The target was a DUF2533 domain-containing protein from Paenibacillus: MSVHEAITKHTRKQNAHLERFLKLEERREQAIDEAVRLCAEGRPFSVETINAITGEINAHATQGISPTRVYVTPAMIEDFVRRSK

The starting design was a 93-residue minibinder: GLSKEDWELIRNFVENNMRGRIELLFKIALRTAEYFEKPKYKSEKAFEEAVLEKTRKLVVAKFLEAFPDVADDKDMKEIRKIVEKWFDKVVNQ

Backbone model:
Amino acid sequence: MSVHEAITKHTRKQNAHLERFLKLEERREQAIDEAVRLCAEGRPFSVETINAITGEINAHATQGISPTRVYVTPAMIEDFVRRSK
Amino acid sequence: GLSKEDWELIRNFVENNMRGRIELLFKIALRTAEYFEKPKYKSEKAFEEAVLEKTRKLVVAKFLEAFPDVADDKDMKEIRKIVEKWFDKVVNQ
Repeated sequence: MSVHEAITKHTRKQNAHLERFLKLEERREQAIDEAVRLCAEGRPFSVETINAITGEINAHATQGISPTRVYVTPAMIEDFVRRSK
Repeated sequence: GLSKEDWELIRNFVENNMRGRIELLFKIALRTAEYFEKPKYKSEKAFEEAVLEKTRKLVVAKFLEAFPDVADDKDMKEIRKIVEKWFDKVVNQ
């Protein structure tokens, strides 16, 4: 395999891997925003959807080079809302 | 070893793609860290430096991932030096 072929092949694979990461990250951010909104309204909220997606992001990171994310607790949501006031 | 033409391809690839990779990966790293990680740092500068260091490691790893099938260990070390040099050059512009 030539250097040119290696660059082309791995760039396509790397871009696809990062594209899937970005879709997962967008879904996770939407889930975080929903939990933050409910918490700020004084309503019950859950972190289960956030953490299901966090698990998908972290599993994806074992299959290529992409970022990992921390699991979220209810206290983290409450602290964020408190700091945002 | 790699030919002069191969090294020119590698240098051009790194040079031409460095800024775009830094911008994308730094934005990704910064975005999520602001929700929960920023308050753990002594200052906004310390937070940004930590995010940039994570970005550096990720950028270097992703550039080097392209070459294991065509470069030996000696050449991979040289490629890493090229990548790190260009990372620093772009960041300090």

The site ran along the target's helices, from V3 and I7 past H10, Q14, F21 and L22 to acidic E29 and D33. It also included the target's I65–R69 loop and helical F80 and R83. Binder helix 1 spanned most of this surface, while helix 2 met the loop and the area around target H10.

All structures and binding effects here are computed estimates that experiments would have to confirm. Each candidate mutated the binder that was best so far, called the reference.

## Candidate 1: E34F+E65L

Binder E34 grazed target F80, while E65 hydrogen-bonded to target Q14. The prediction for this pair was impaired binding. F34 packed against target F80, but L65 lost the Q14 bond, as did binder R21. Those polar losses may have outweighed the added packing.

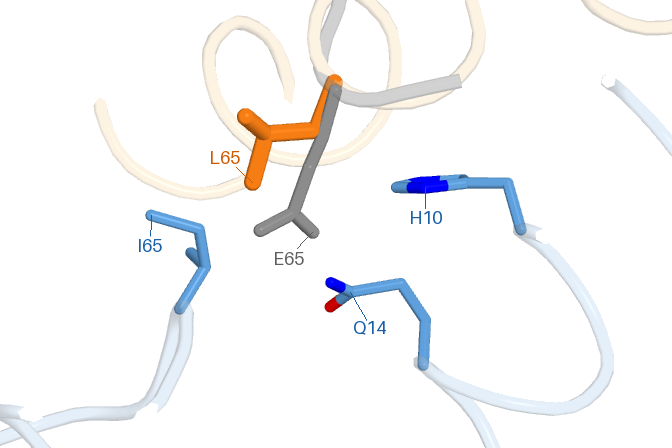
E65L with target H10, Q14 and I65, showing the old side chain in gray, the new in orange and target residues in blue. Only one of the repeated predictions is pictured each time, with dashes for its possible hydrogen bonds; the discussion ignores those that don't recur across predictions.

## Candidate 2: A29N

Binder A29, in helix 1, had no stable target contact. With asparagine there, predicted engagement was greatly enhanced, and this became the reference. N29 only brushed target P67 and R69. A small polar group may suit that loop, though such light contacts hardly explain so large a gain.

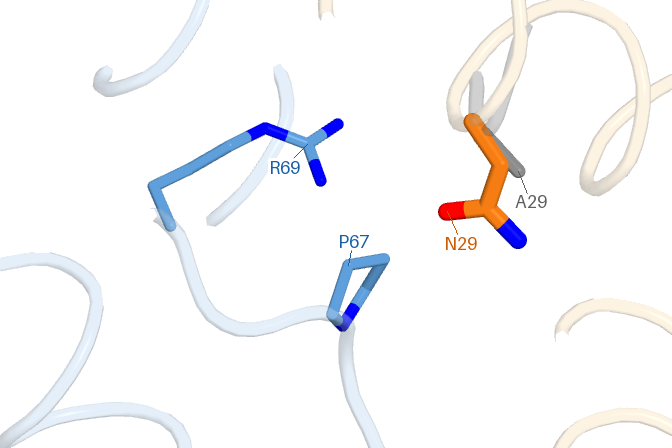
A29N beside target P67 and R69.

## Candidate 3: E65S

Binder E65, in helix 2, bonded to target Q14 and leaned on target I65. The serine variant was computed to preserve affinity, so the reference stayed. S65 hydrogen-bonded to target H10 and Q14, perhaps compensating for the lost packing.

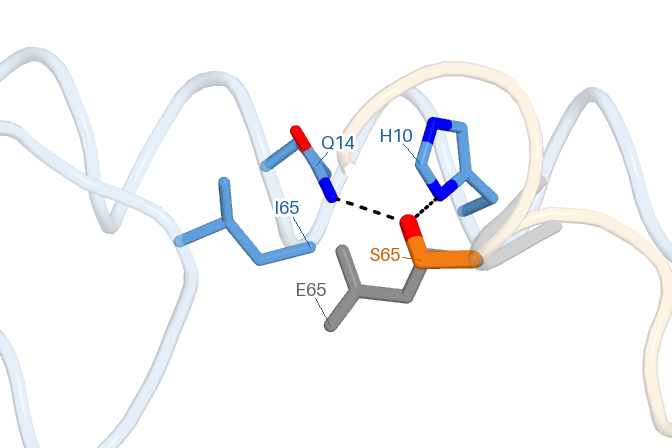
E65S with target H10, Q14 and I65.

## Candidate 4: R31K

Binder R31 formed a salt bridge with target E29. Against the reference, R31K tied on predicted affinity and was not kept. Lysine preserved the bridge, suggesting that either positive side chain could serve.

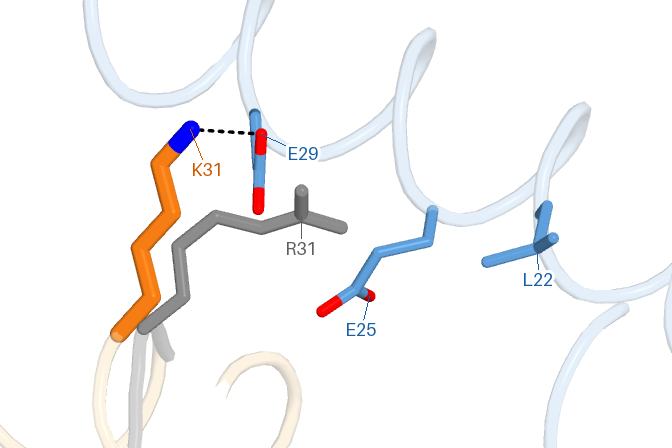
R31K near target L22, E25 and E29.

## Candidate 5: I28F+A61D

Binder I28 rested against target F21 and L22, and binder A61 against target I65. Modelled engagement fell far below the reference. Both replacements kept those partners, so the contacts gave no clear explanation. Crowding by the ring or an acid beside hydrophobic I65 could have been costly.

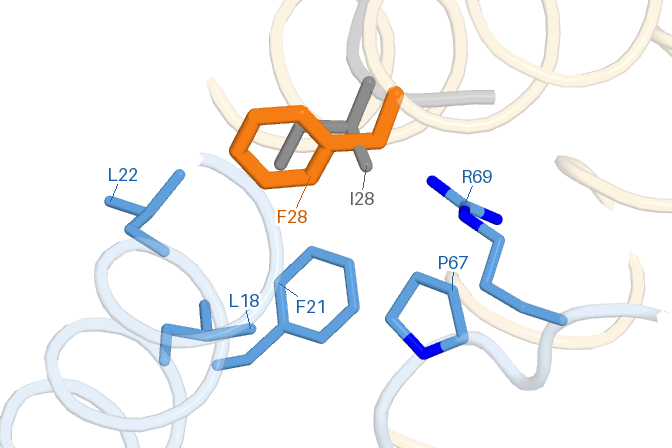
I28F amid target L18, F21, L22, P67 and R69.

## Candidate 6: Y35K+P39Y

Binder Y35 packed against target I32 and F80 and bonded to D33, while binder P39 touched target R83. Predicted binding was essentially unaltered, leaving the reference in place. K35 traded the D33 bond for a salt bridge to target E29, plausibly an even exchange, and Y39 still met R83.

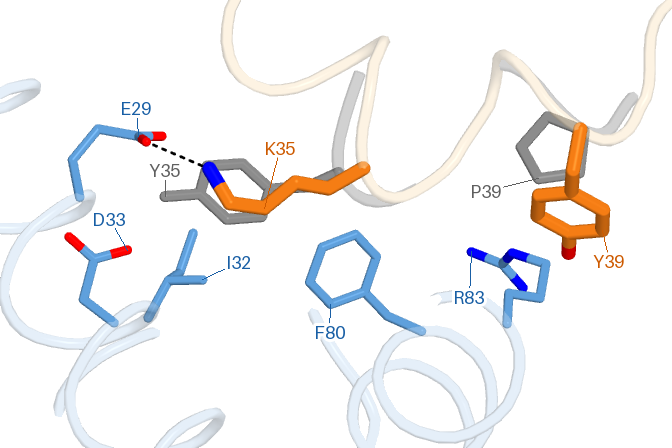
Y35K+P39Y with target E29, I32, D33, F80 and R83.

## Candidate 7: I28S+R31Y

Binder I28 contacted target F21 and L22, and R31 paired with target E29. With both replaced, engagement was expected to hold steady, and neither was adopted. S28 hydrogen-bonded to target E25 and R69, and Y31 to target D33 and the E29 backbone, possibly offsetting the lost salt bridge.

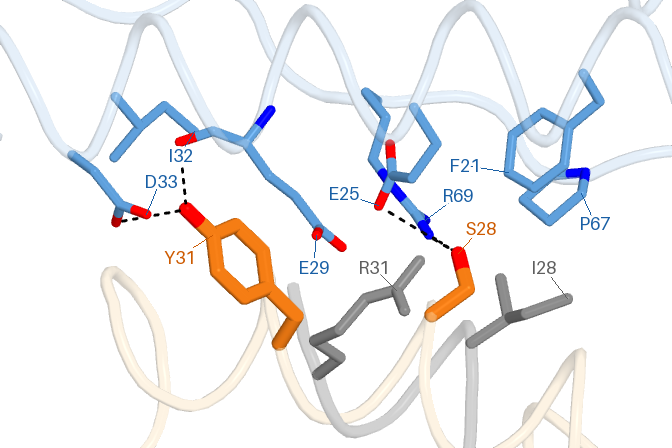
I28S+R31Y with target F21, E25, E29, D33 and R69.

## Candidate 8: E37S+D69N

Binder E37 skimmed target V70, and D69, in a binder loop, skimmed target M1 and H10. The variant was predicted to lower affinity. S37 had no lasting contact and N69 stayed peripheral, so the interface offered little explanation.

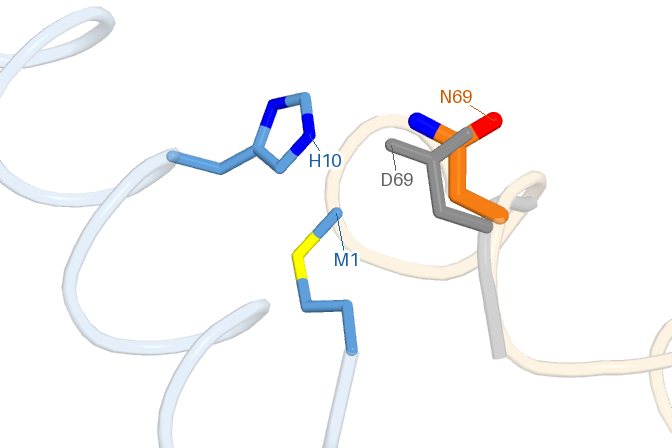
D69N near target M1 and H10.

## Candidate 9: N29W+E34V

Binder N29 lightly touched target P67 and R69, as E34 did target F80 and R83. This pair lost to the reference on computed affinity. W29 packed against target P67 and T68, while V34 remained marginal. The extra packing may have been a poor substitute for polar side chains.

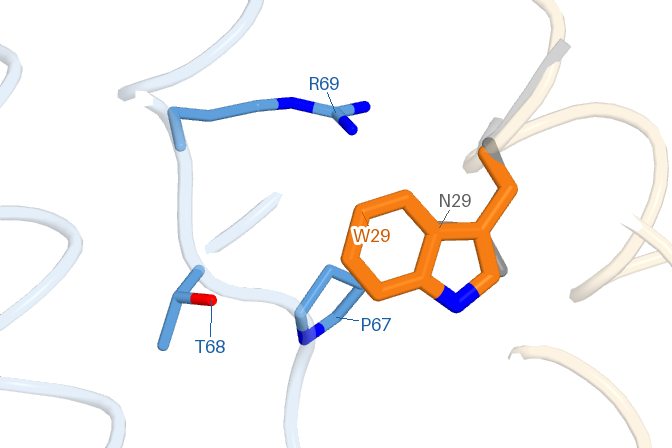
N29W beside target P67, T68 and R69.

## Candidate 10: I28Y+P39D

Binder I28 sat against target F21 and L22, and P39 against target R83. The predicted effect was sharply reduced engagement, even though Y28 added contact with target E25 and D39 formed a salt bridge to R83. A second aromatic at binder position 28 hinted at limited room, but again it was not tested alone.

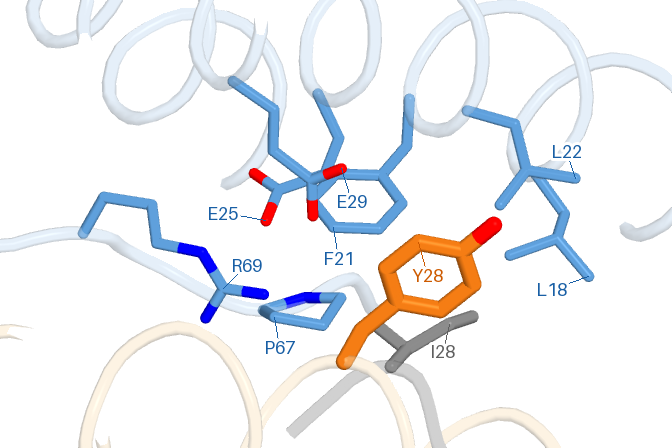
I28Y among target F21, L22, E25 and R69.

## Candidate 11: E34D+D69T

Both binder residues lay at the rim, E34 near target F80 and R83, and D69 near target M1 and H10. The calculation indicated impaired binding. D34 just reached target F80, and T69 target M1 and A6. These faint contacts left the decline unexplained.

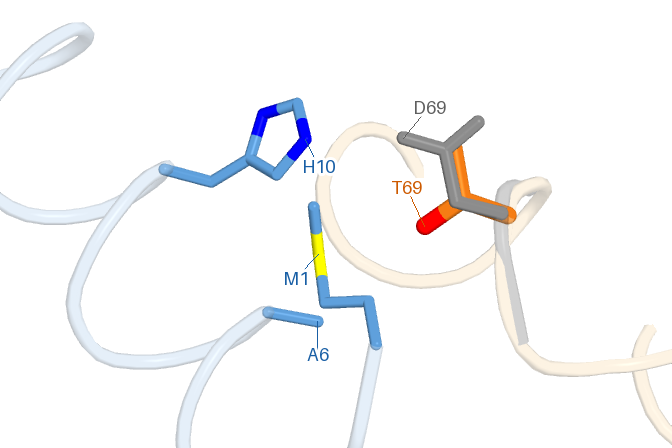
D69T with target M1, A6 and H10.

## Candidate 12: Y35Q+K62S

Binder Y35 bonded to target D33, while K62 touched target I65 and made a backbone hydrogen bond with target Q14. With these mutations, expected engagement was enhanced, making this the reference. Q35 bonded to target E29, and both S62 and binder R21 now bonded to target H10 instead of Q14. That rearrangement may have helped, though this pair alone could not apportion credit.

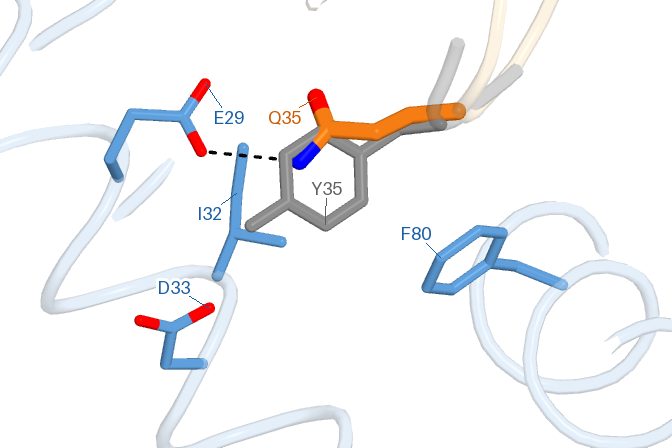
Y35Q with target E29, I32, D33 and F80.

## Candidate 13: A66E+F67M

Binder A66 lay against target H10, and F67 against target I7. The variant was modelled as strongly affinity-lowering. E66 reached target T11, but M67 scarcely met I7, and binder F13, R21 and S62 lost interactions with H10. Disrupting this cluster probably drove the decline.

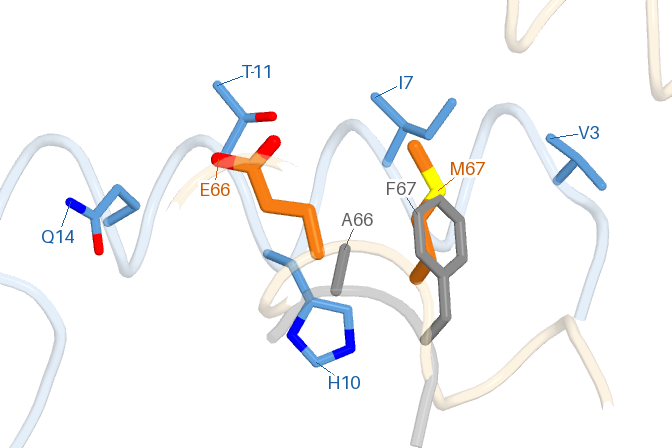
A66E+F67M near target I7, H10 and T11.

## Candidate 14: Q35Y

Binder Q35 bonded to target E29 and touched F80. Restoring tyrosine tied on predicted affinity, so the reference kept glutamine. Y35 regained target I32 and D33. Since the two residues appeared interchangeable, K62S likely accounted for candidate 12's gain.

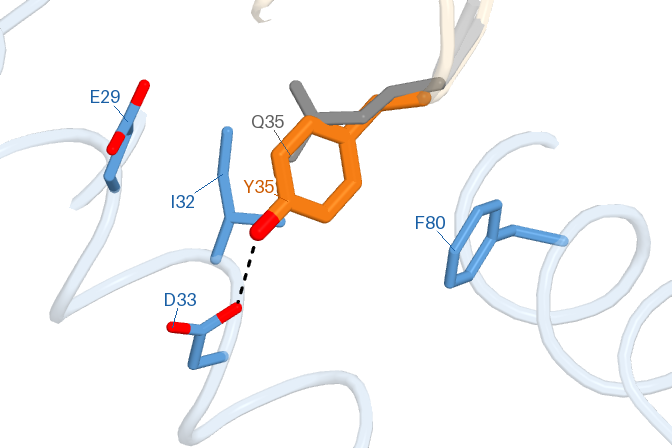
Q35Y with target E29, I32, D33 and F80.

## Candidate 15: D6W+E37I

Binder D6 touched target V3, while E37 grazed target V70. Computed engagement dropped steeply relative to the reference. W6 kept V3 and I37 packed against target V70, but binder L9, I10 and F13 lost contacts with target H4, V3 and H10, respectively. The bulky tryptophan may have displaced this end of helix 1.

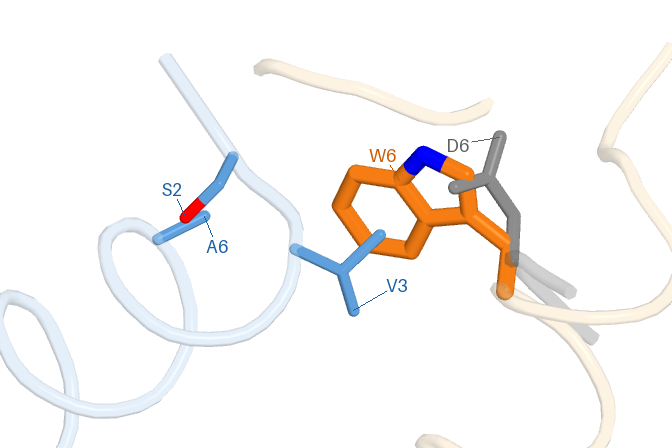
D6W beside target S2, V3 and A6.

## Candidate 16: D6I+L58F

Binder D6 met target V3, and L58 met target P67. The prediction was severely impaired binding. I6 retained its partner and F58 spread across target I65, S66 and P67. However, the reference's hydrogen bond from binder N29 to target R69 disappeared, as did its salt bridge from binder E65 to target K13. Those losses, or removing D6's charge, may have been responsible.

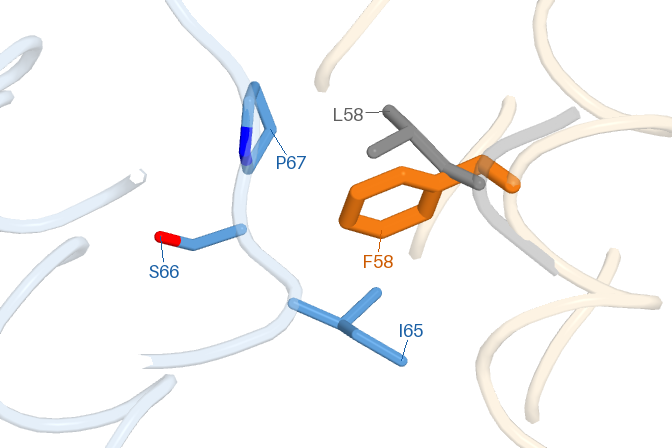
L58F against target I65, S66 and P67.

## Candidate 17: I28A+Q35Y

Binder I28 contacted target F21, L22 and P67, and Q35 bonded to target E29. With both changed, engagement was predicted to improve, and this became the reference. A28 kept target F21 and the backbone bond to R69, Y35 recovered target I32 and D33, and binder T32 gained a bond to target R28. Q35Y alone had tied, which pointed to I28A, perhaps because a smaller side chain let helix 1 settle better.

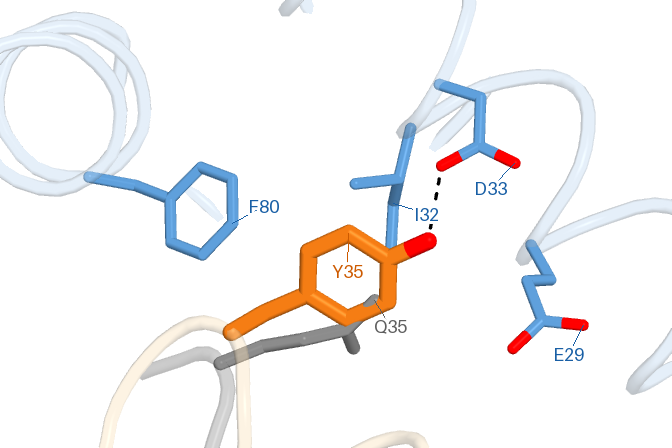
Q35Y facing target E29, I32, D33 and F80.

## Candidate 18: Y35F+A66I

Binder Y35 hydrogen-bonded to target D33, and A66 touched target H10. The pair lost to the reference on modelled affinity. Lacking a hydroxyl, F35 gave up the D33 bond. I66 reached target A6, I7 and Q14, but binder F13 and R21 lost their hold on H10. Either the missing bond or crowding could have mattered.

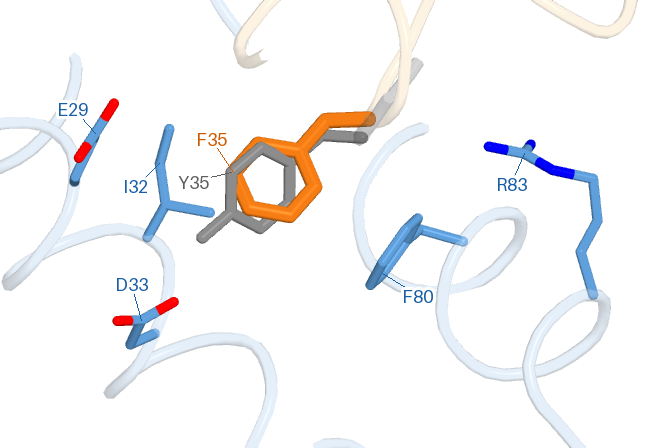
Y35F with target E29, I32, D33, F80 and R83.

## Candidate 19: L24F+F36Y

Binder L24 lay on target L18 and L22, while F36 nestled among target I32, V72, M76 and I77. Predicted engagement was reduced. F24 added target F21, but Y36 lost I32 and I77, and binder Y35 lost its bond to target D33. A hydroxyl may fit poorly in that hydrophobic patch, though L24F could also have contributed.

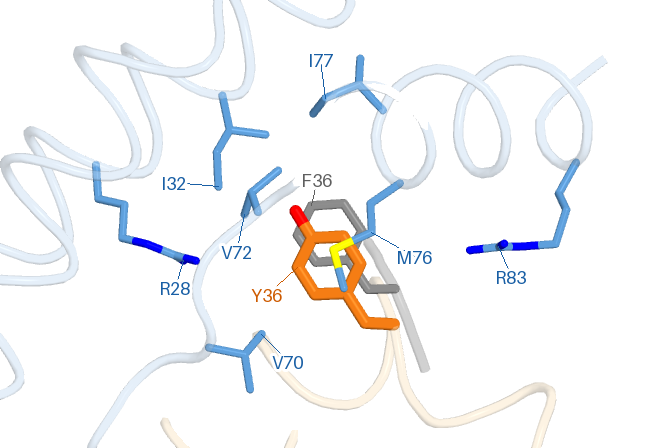
F36Y among target I32, V72, M76 and I77.

## The best design and what the target wants

Candidate 17 was the best overall: GLSKEDWELIRNFVENNMRGRIELLFKANLRTAEYFEKPKYKSEKAFEEAVLEKTRKLVVASFLEAFPDVADDKDMKEIRKIVEKWFDKVVNQ

It carried I28A+A29N+K62S relative to the start and was predicted to bind far better, with a confidently modelled interface.

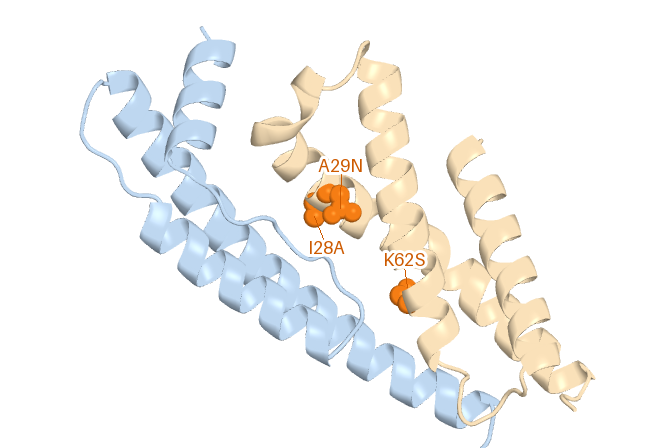
The final complex, with the target pale blue, the binder pale orange and side chains that differ from the start as orange spheres.

The predictions favored a broad hydrophobic foundation: binder L9, I10, F13 and F67 around target V3 and I7, binder L24 on target L18 and L22, binder L58 and A61 on the target loop, and binder F36 in the patch around target M76.

Around that foundation, they favored compact binder residues: alanine at 28 against target F21, asparagine at 29 beside target R69, and serine at 62 near target H10. Binder positions 31 and 35 accepted several side chains able to bond with target E29 or D33, and position 65 accepted glutamate or serine.

The warnings were less certain, because all came from paired mutations. The predictions disfavored binders with aromatics at 28, larger residues at 66, hydrophobic replacements for D6, or substitutions at the peripheral acids E34 and D69. Added bulk often touched more of this target, but predicted gains came with small side chains and well-placed hydrogen bonds.